Interviewer: The target is the small regulatory subunit of acetolactate synthase isozyme II from Hahella.

Target sequence: MNAKPHPQTIFECKISSQPGALERVMRVVRVRGFQVEDLRLQRLPDGYEAQLTVSGSRPPETLLRQLQKLLDVKGLKALNQPTQTSTPELACA

Starting minibinder sequence: PSEEILKKLKEALKDLPGSPEYEKLAEEVVKFMEKLKNGEGATIRFGKDMTEVLERFFKILYKLNN

Computed backbone of the complex, before any changes:
């Protein structure tokens, strides 16, 4: 009765100002079976800083990987992390 | 102009089962994009699954700028 919403994950990234960029982001979200809950954009000189809140029953890592492949999206990271297991691995170089 | 864009967004919704929430969403998306054009930050929040509708809206916006 109380398990209405799926877990939410906040993605933070920069999106280019190309007109099709937002459509491609939304399409990836939909195709991967996630739902968009919130979209926040702030204009930057070379695009937008974006926070995209999604929900779904699948692991958000699958969506993260697909969004990272978009040329329009840079610096993508997930803000809604698990409550533990943050092995802060050093960047691979 | 914004009115032409809003009309096209609403027309894209006519294929869907009638839902006043979709028409409100079209108006909110236009306002959202106007705030961004003015250099402001803008947020839009959805009360239910609107992901397909947003994809349609951004597709239309893409075509208008392409």
């Amino acid at each position: 009765m109380n398990a209405k919403p799926h877990p939410q994950t906040i993605f933070e990234c920069k999106i280019s100002s190309q007109p099709g960029a937002l459509e491609r982001v939304m399409r990836v979200v939909r195709v991967r079976g996630f739902q968009v809950e919130d979209l926040r954009l702030q204009r930057l000189p070379d695009g937008y800083e974006a926070q995209l809140t999604v929900s779904g029953s699948r692991p958000p890592e699958t969506l993260l990987r697909q969004l990272q492949k978009l040329l329009d999206v840079k610096g993508l990271k997930a803000l809604n992390q698990p409550t533990q297991t943050s092995t802060p691995e050093l960047a691979c170089a | 102009p914004s009115e032409e864009i809003l009309k096209k967004l609403k027309e894209a919704l006519k294929d869907l089962p009638g839902s006043p929430e979709y028409e409100k969403l079209a108006e909110e998306v236009v306002k959202f994009m106007e705030k961004l054009k003015n250099g402001e930050g803008a947020t839009i929040r959805f009360g239910k699954d609107m992901t397909e509708v947003l994809e349609r809206f951004f597709k239309i916006l893409y075509k208008l700028n392409n």

Designer: The structures and binding changes alike come from a computational model and are not measured.

Interviewer: What do T51->I and E55->R together do to binding?

Designer: Binding is predicted to weaken, so the starting design remains the running best. Both positions are in the binder's third helix. T51 rests against target V29, R30 and V36 and hydrogen-bonds to the V36 backbone, while E55 forms a salt bridge with target R30. Isoleucine has no hydroxyl, and arginine reverses the charge. Either could hurt, but the variant cannot be placed reliably on the target.

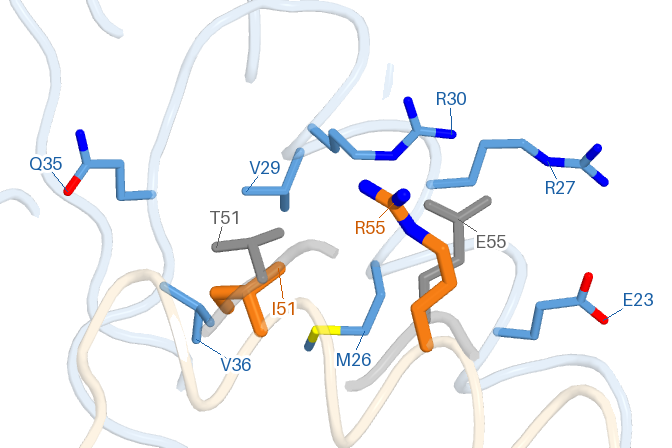
T51->I and E55->R, overlaid on the earlier design's pose near target E23, R27, R30 and V36, with old side chains gray, new ones orange and target residues blue. Each close-up shows one of several predicted models, with close polar atoms joined by dashes; the text counts only contacts that most of the models share.

Interviewer: After L36->F, does the binder bind more or less avidly?

Designer: Far less avidly, the prediction says, and the edit is dropped. L36, in the second helix, nestles against target L41 and Y48. Phenylalanine is also hydrophobic, but larger and more rigid. It may not fit, though there is no trustworthy pose to check that against.

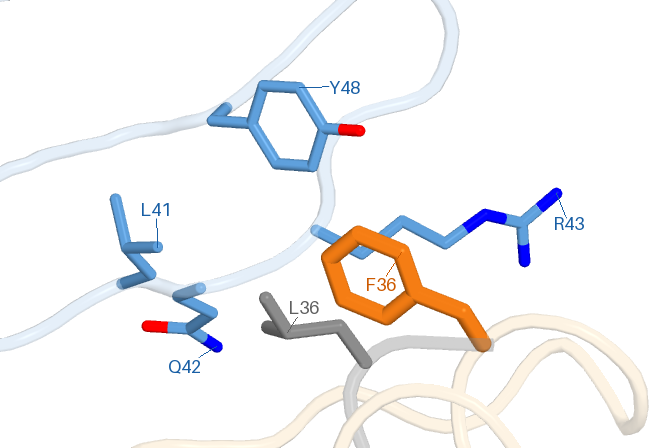
L36->F beside target L41, Q42, R43 and Y48.

Interviewer: Does the design with F32->Y and E55->H hold on more tightly?

Designer: Seemingly not; its modelled grip loosens, and neither edit stays. F32, in the second helix, lies against target L39 and L41, where tyrosine would bring a hydroxyl into greasy surroundings. Histidine at 55 gives up the negative charge that pairs with target R30. The variant's placement is uncertain, and the two effects cannot be separated.

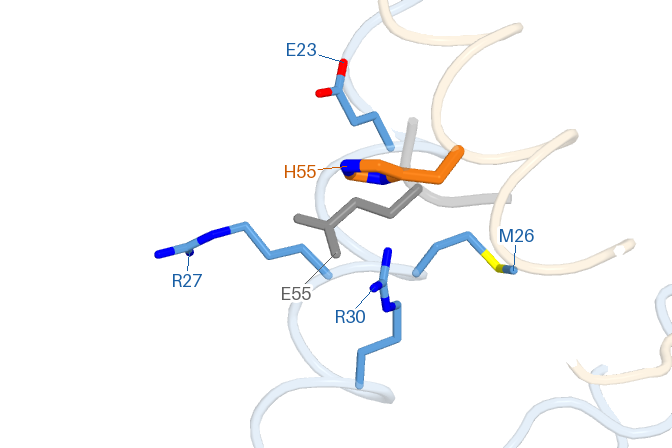
E55->H near target E23, M26, R27 and R30.

Interviewer: What about A42->D, T43->F and F58->I? Worth it?

Designer: Probably not; binding is predicted to fall sharply, so the running best stands. In the binder's strand, A42 pairs backbone to backbone with target L41, and T43 leans on target R40. F58, in the third helix, covers target L22, E23, M26 and L39. Aspartate suits strands poorly, and isoleucine offers less surface than a ring, but with combined edits and no dependable pose, these are only possible causes.

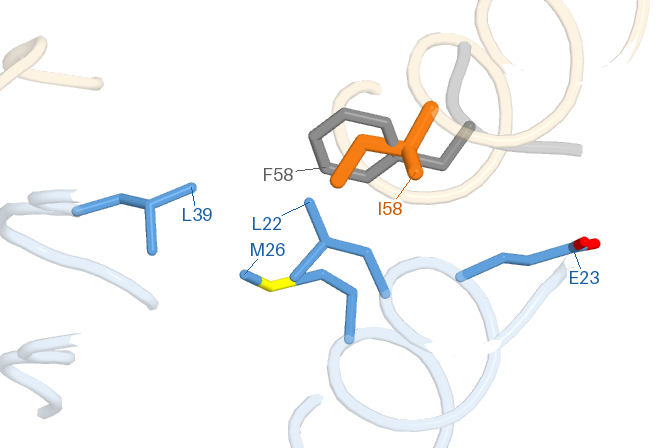
F58->I among target L22, E23, M26 and L39.

Interviewer: Is binding lower or higher after G41->Y and K48->V?

Designer: Lower, by prediction, and both are discarded. These are loop positions. Binder G41 only grazes target L41 and Q42, whereas tyrosine settles against target R40 and Q42. Position 48 has no lasting target contact either way. The contacts don't explain the loss.

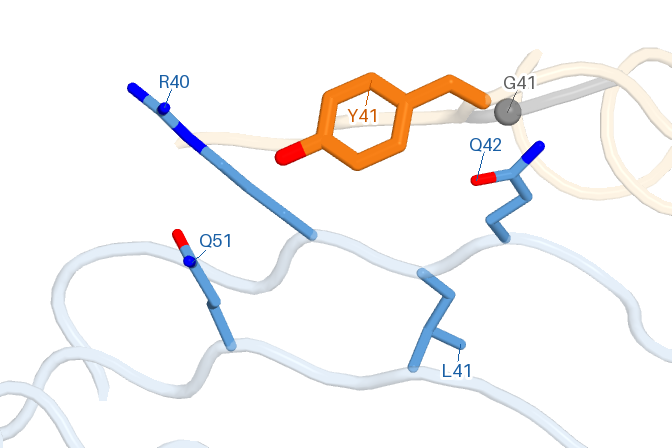
G41->Y beside target R40, L41, Q42 and Q51.

Interviewer: What consequence does E55->Y have by itself?

Designer: Predicted binding becomes weaker, so glutamate stays. Binder E55 sits close to the like-charged target E23, but also contacts target R27 and bridges to R30. The tyrosine design has no well-defined pose. I infer that attraction to the arginines outweighs repulsion from E23, which also fits the designs carrying arginine or histidine here.

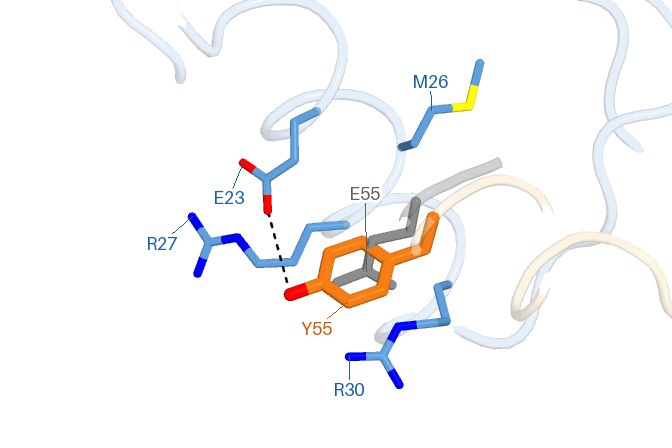
E55->Y near target E23, M26, R27 and R30.

Interviewer: With D49->S, is binding more or less avid?

Designer: Less avid, it seems from the model, and the edit isn't kept. D49, in a binder loop, touches target Q35. Serine keeps that contact and adds a hydrogen bond to it, while binder L54 picks up target V36. These gains leave the decline unexplained; an added hydrogen bond doesn't guarantee improvement.

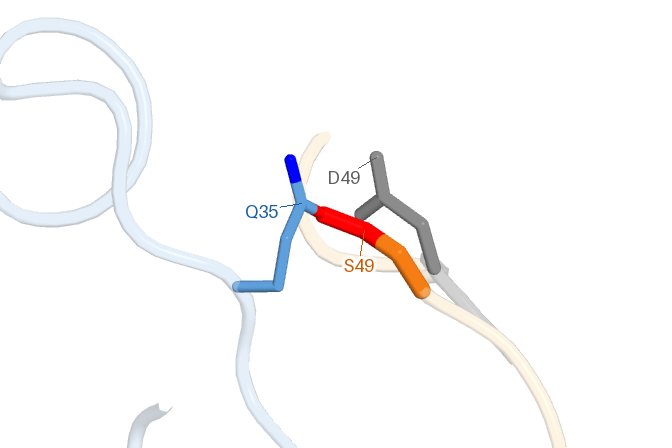
D49->S beside target Q35.

Interviewer: Does the F46->K variant grip the target more tightly?

Designer: Apparently not; its predicted hold loosens, leaving the starting design ahead. F46, in the binder's strand, lies across target V36, E37 and D38, with a backbone hydrogen bond to E37. Lysine might seem a match for those acids, yet it only brushes V36 and E37, and the backbone bond disappears. That suggests hydrophobic contact helps seat the strand.

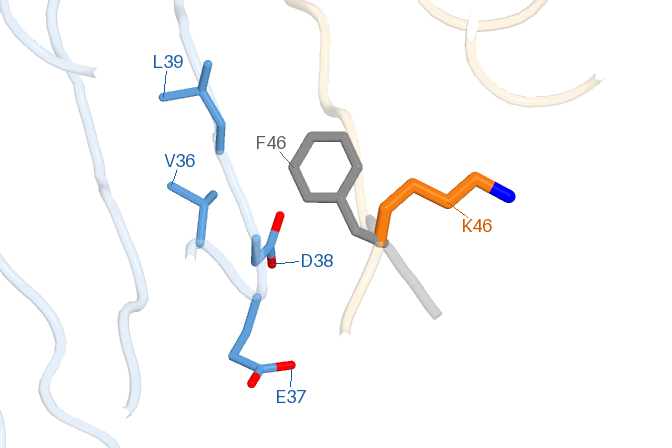
F46->K alongside target V36, E37, D38 and L39.

Interviewer: And F46->L, is that worth making?

Designer: Probably, yes. A large gain in binding is predicted, and this becomes the running best. Leucine keeps the contact with target V36 and the backbone bond to E37, while giving up the packing against E37 and D38. Elsewhere, binder T51 gains a hydrogen bond to target Q35 and loses V29, binder E55 reaches target M26, and binder D49 leaves Q35. Taken with the lysine result, this suggests a compact hydrophobic side chain lets the binder settle better.

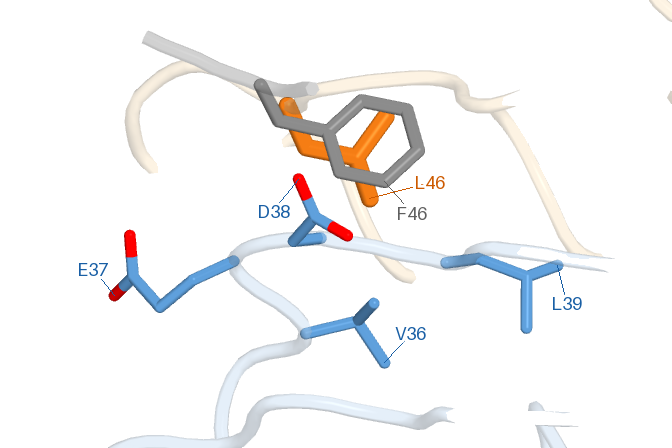
F46->L alongside target V36, E37, D38 and L39.

Interviewer: On top of that, do G41->P, I44->L and L61->I make binding lower or higher?

Designer: Higher, as computed, and all three join the running best. Proline in the loop only skims target R40, L41 and Q42. Leucine at strand position 44 keeps the backbone bond to target L39 but loses isoleucine's packing there. Position 61, in the third helix, has no consistent target contact before or after. Binder L36 gains target Q42, while binder R45 loses its salt bridge to target D38. Proline may stiffen the loop, but no single edit can be credited.

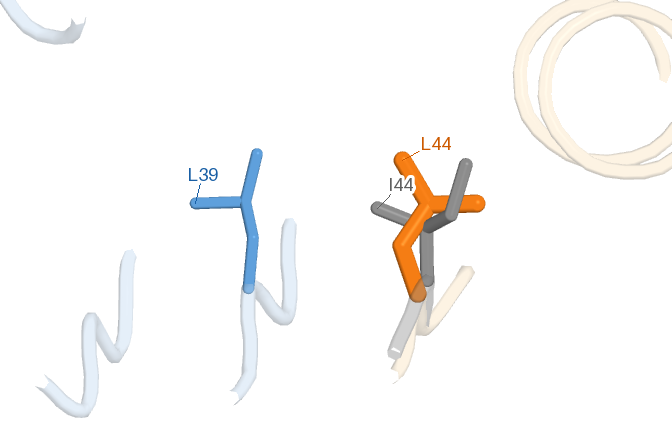
I44->L beside target L39.

Interviewer: What effect do E52->S and E55->W have?

Designer: Binding is expected to weaken, so neither is carried forward. In the third helix, E52 rests on target R30, and serine hydrogen-bonds to it instead. Tryptophan spreads over target E23, M26, R27 and R30 and hydrogen-bonds to E23, but the salt bridges that binder E55 now makes with both R27 and R30 are gone. Broader contact may not repay that loss, although the serine could also contribute.

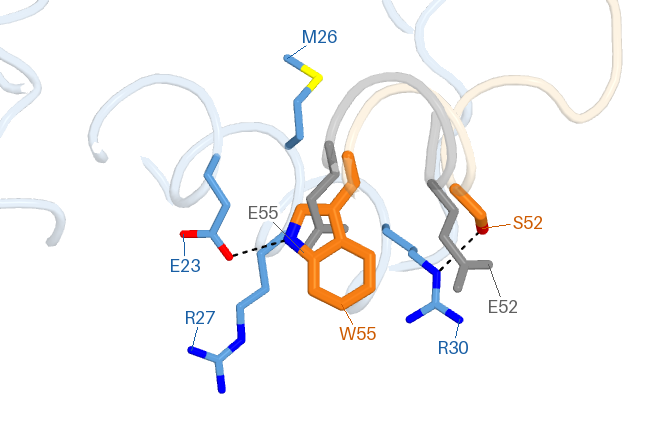
E55->W and E52->S near target E23, M26, R27 and R30.

Interviewer: After E52->G and Y62->D, does it bind more or less avidly?

Designer: More avidly, the model suggests, making this the running best. Glycine at 52 all but lets go of target R30. Further along the third helix, Y62 touches target P19; aspartate keeps that contact and adds a hydrogen bond to the backbone of target G20. Binder R45 also recovers its salt bridge with target D38. A carboxylate is a natural partner for a loop's exposed backbone amide, but neither edit appears alone, so the gain belongs to the pair.

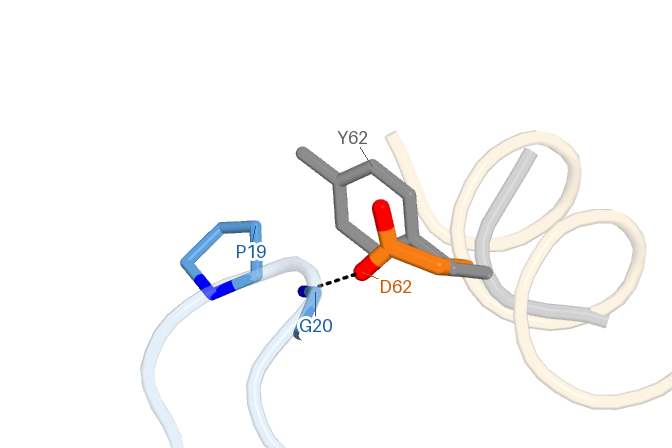
Y62->D beside target P19 and G20.

Interviewer: Does the K59->R variant hold on more tightly?

Designer: Seemingly not; its predicted grip stays similar, and lysine remains. K59, in the third helix, already lies against target E23. Arginine adds a salt bridge there, and binder L36 gains contact with target Y48. The bridge may be worth little because water competes for surface charges.

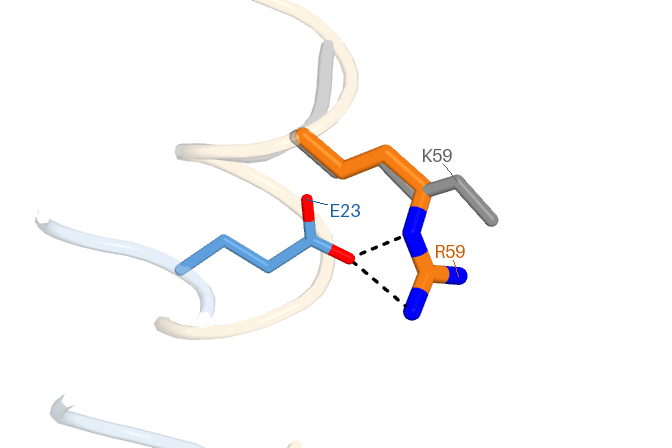
K59->R beside target E23.

Interviewer: Would L44->W with K59->N be worthwhile?

Designer: Probably not; a steep fall in binding is predicted, and both are set aside. Tryptophan retains the strand's backbone bond to target L39, and asparagine keeps touching target E23 while adding a hydrogen bond. Binder L36, T43 and D49 even gain contacts with target Y48, R40 and Q35, respectively. None of this accounts for the fall. The bulky tryptophan might strain the binder's fold, but that is a guess.

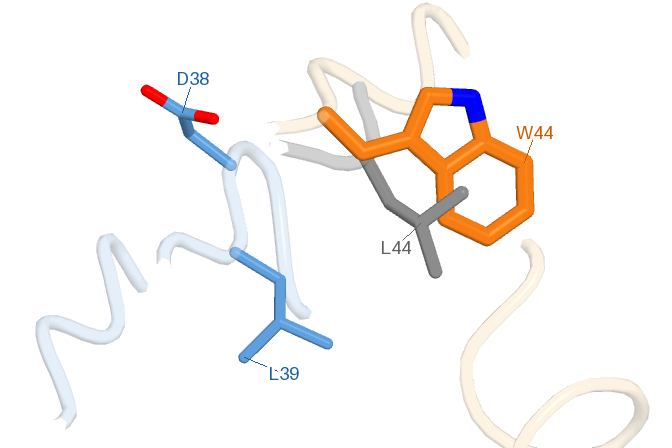
L44->W near target D38 and L39.

Interviewer: Is binding lower or higher after L25->F?

Designer: Neither; it is computed to be essentially the same, so leucine stays. Neither side chain at this second-helix position engages the target steadily. Binder L46 picks up contact with target E37, without evident benefit.

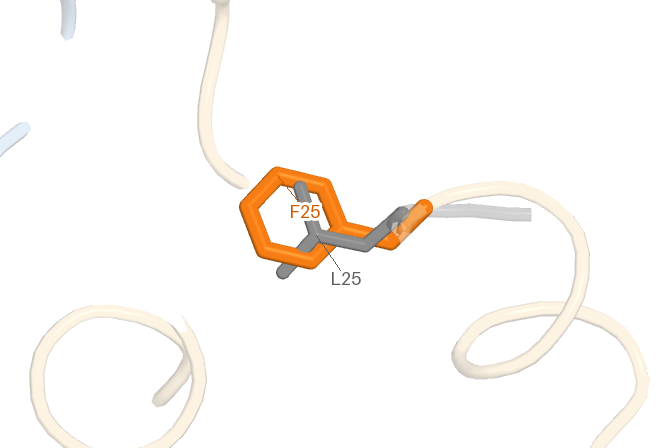
L25->F, with no target residue close enough to draw.

Interviewer: What does A12->S do to binding?

Designer: Nothing appreciable is predicted, and the running best is unchanged. Position 12 lies in the first helix, away from the interface, so the added hydroxyl finds no partner on the target.

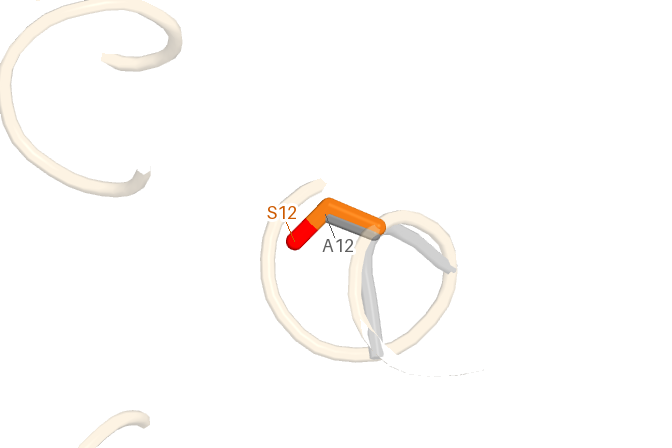
A12->S, with no target residue near enough to show.

Interviewer: Does G47->Y make binding more or less avid?

Designer: Apparently neither; modelled binding looks unchanged, and glycine is retained. At this loop position, neither glycine nor the much larger tyrosine makes lasting contact with the target. Binder D49 gains target Q35 while binder L36 loses target Q42, perhaps an even trade.

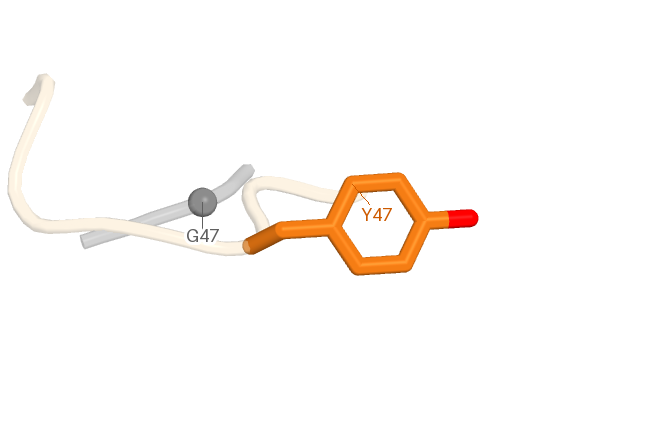
G47->Y, with no target residue within drawing distance.

Interviewer: Does a design with Y22->D, K48->G and K59->R hold the target more firmly?

Designer: Seemingly not; its computed grip slackens, so none is adopted. Binder position 22, in the second helix, stays off the target, glycine at 48 makes a faint new contact with target Q35, and R59 again bridges to target E23. Since K59->R alone is about neutral, suspicion falls on the other two, which might destabilize the helix or loosen the loop.

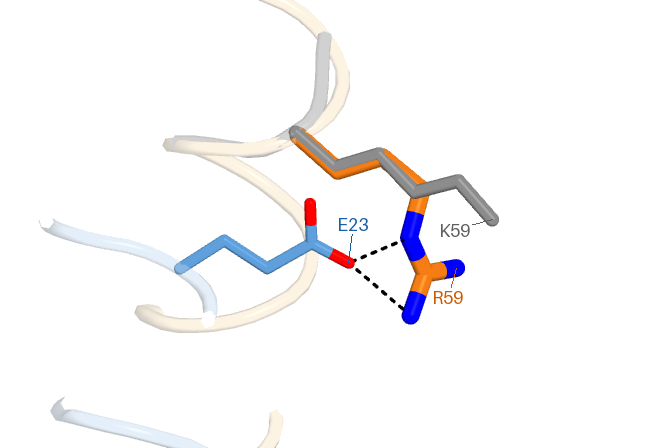
K59->R next to target E23.

Interviewer: How about F32->M? Worth it?

Designer: Not for binding; no real change is expected, and phenylalanine stays. Its ring reaches from the second helix to target L39 and L41. Methionine keeps only L41, while binder L36 gains target Y48. This spot seems to tolerate a flexible hydrophobic substitute.

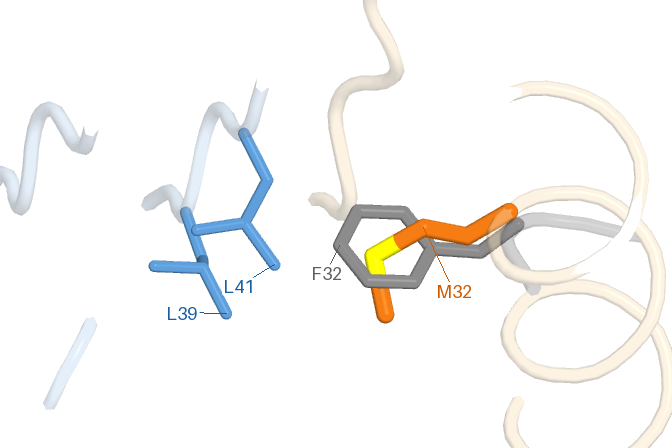
F32->M beside target L39 and L41.

Interviewer: Which design is best overall?

Designer: The one carrying G41->P, I44->L, F46->L, E52->G, L61->I and Y62->D. It is predicted to bind far better than the start, with a confidently modelled interface.

Its sequence: PSEEILKKLKEALKDLPGSPEYEKLAEEVVKFMEKLKNGEPATLRLGKDMTGVLERFFKIIDKLNN

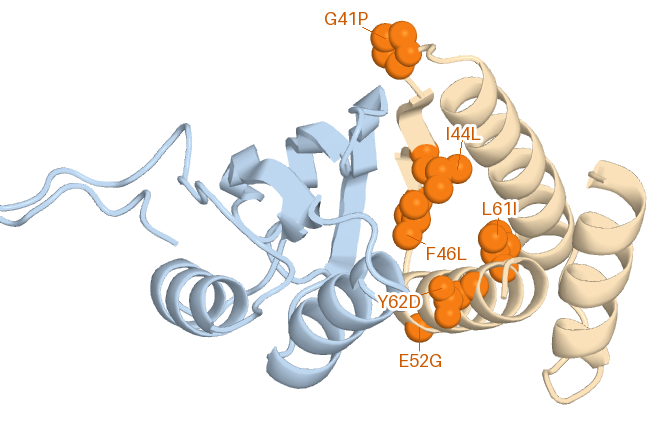
The whole final complex, with the target pale blue, the binder pale orange and side chains that differ from the start as orange spheres.

Interviewer: So what does this target want from a binder?

Designer: The predictions favor a strand that pairs with the target's own, through backbone bonds from binder positions 42, 44 and 46 to target L41, L39 and E37. Alongside these, binder T43 hydrogen-bonds to target R40, and binder R45 bridges to target D38. The clearest single lesson is leucine at 46, against target V36, where it fares much better than phenylalanine and lysine fares worse than either.

They also favor hydrophobic cover from the helices: phenylalanine or methionine at 32 and leucine at 36 over target L41, with binder L54 and F58 over target M26. Polar anchors complete the interface, with binder T51 bonding to the target's V36 backbone, glutamate at 55 facing target R27 and R30, and aspartate at 62 meeting the target's G20 backbone, though its benefit is seen only together with glycine at 52.

The predictions argue against phenylalanine at 36, lysine at 46, serine at 49 and giving up the acid at 55. Tryptophan at 44 and the combined edits at 42, 43 and 58 also look risky, though their individual effects are unresolved. Single edits away from the interface bring no predicted gain, and extra contacts alone are a poor guide to a better design.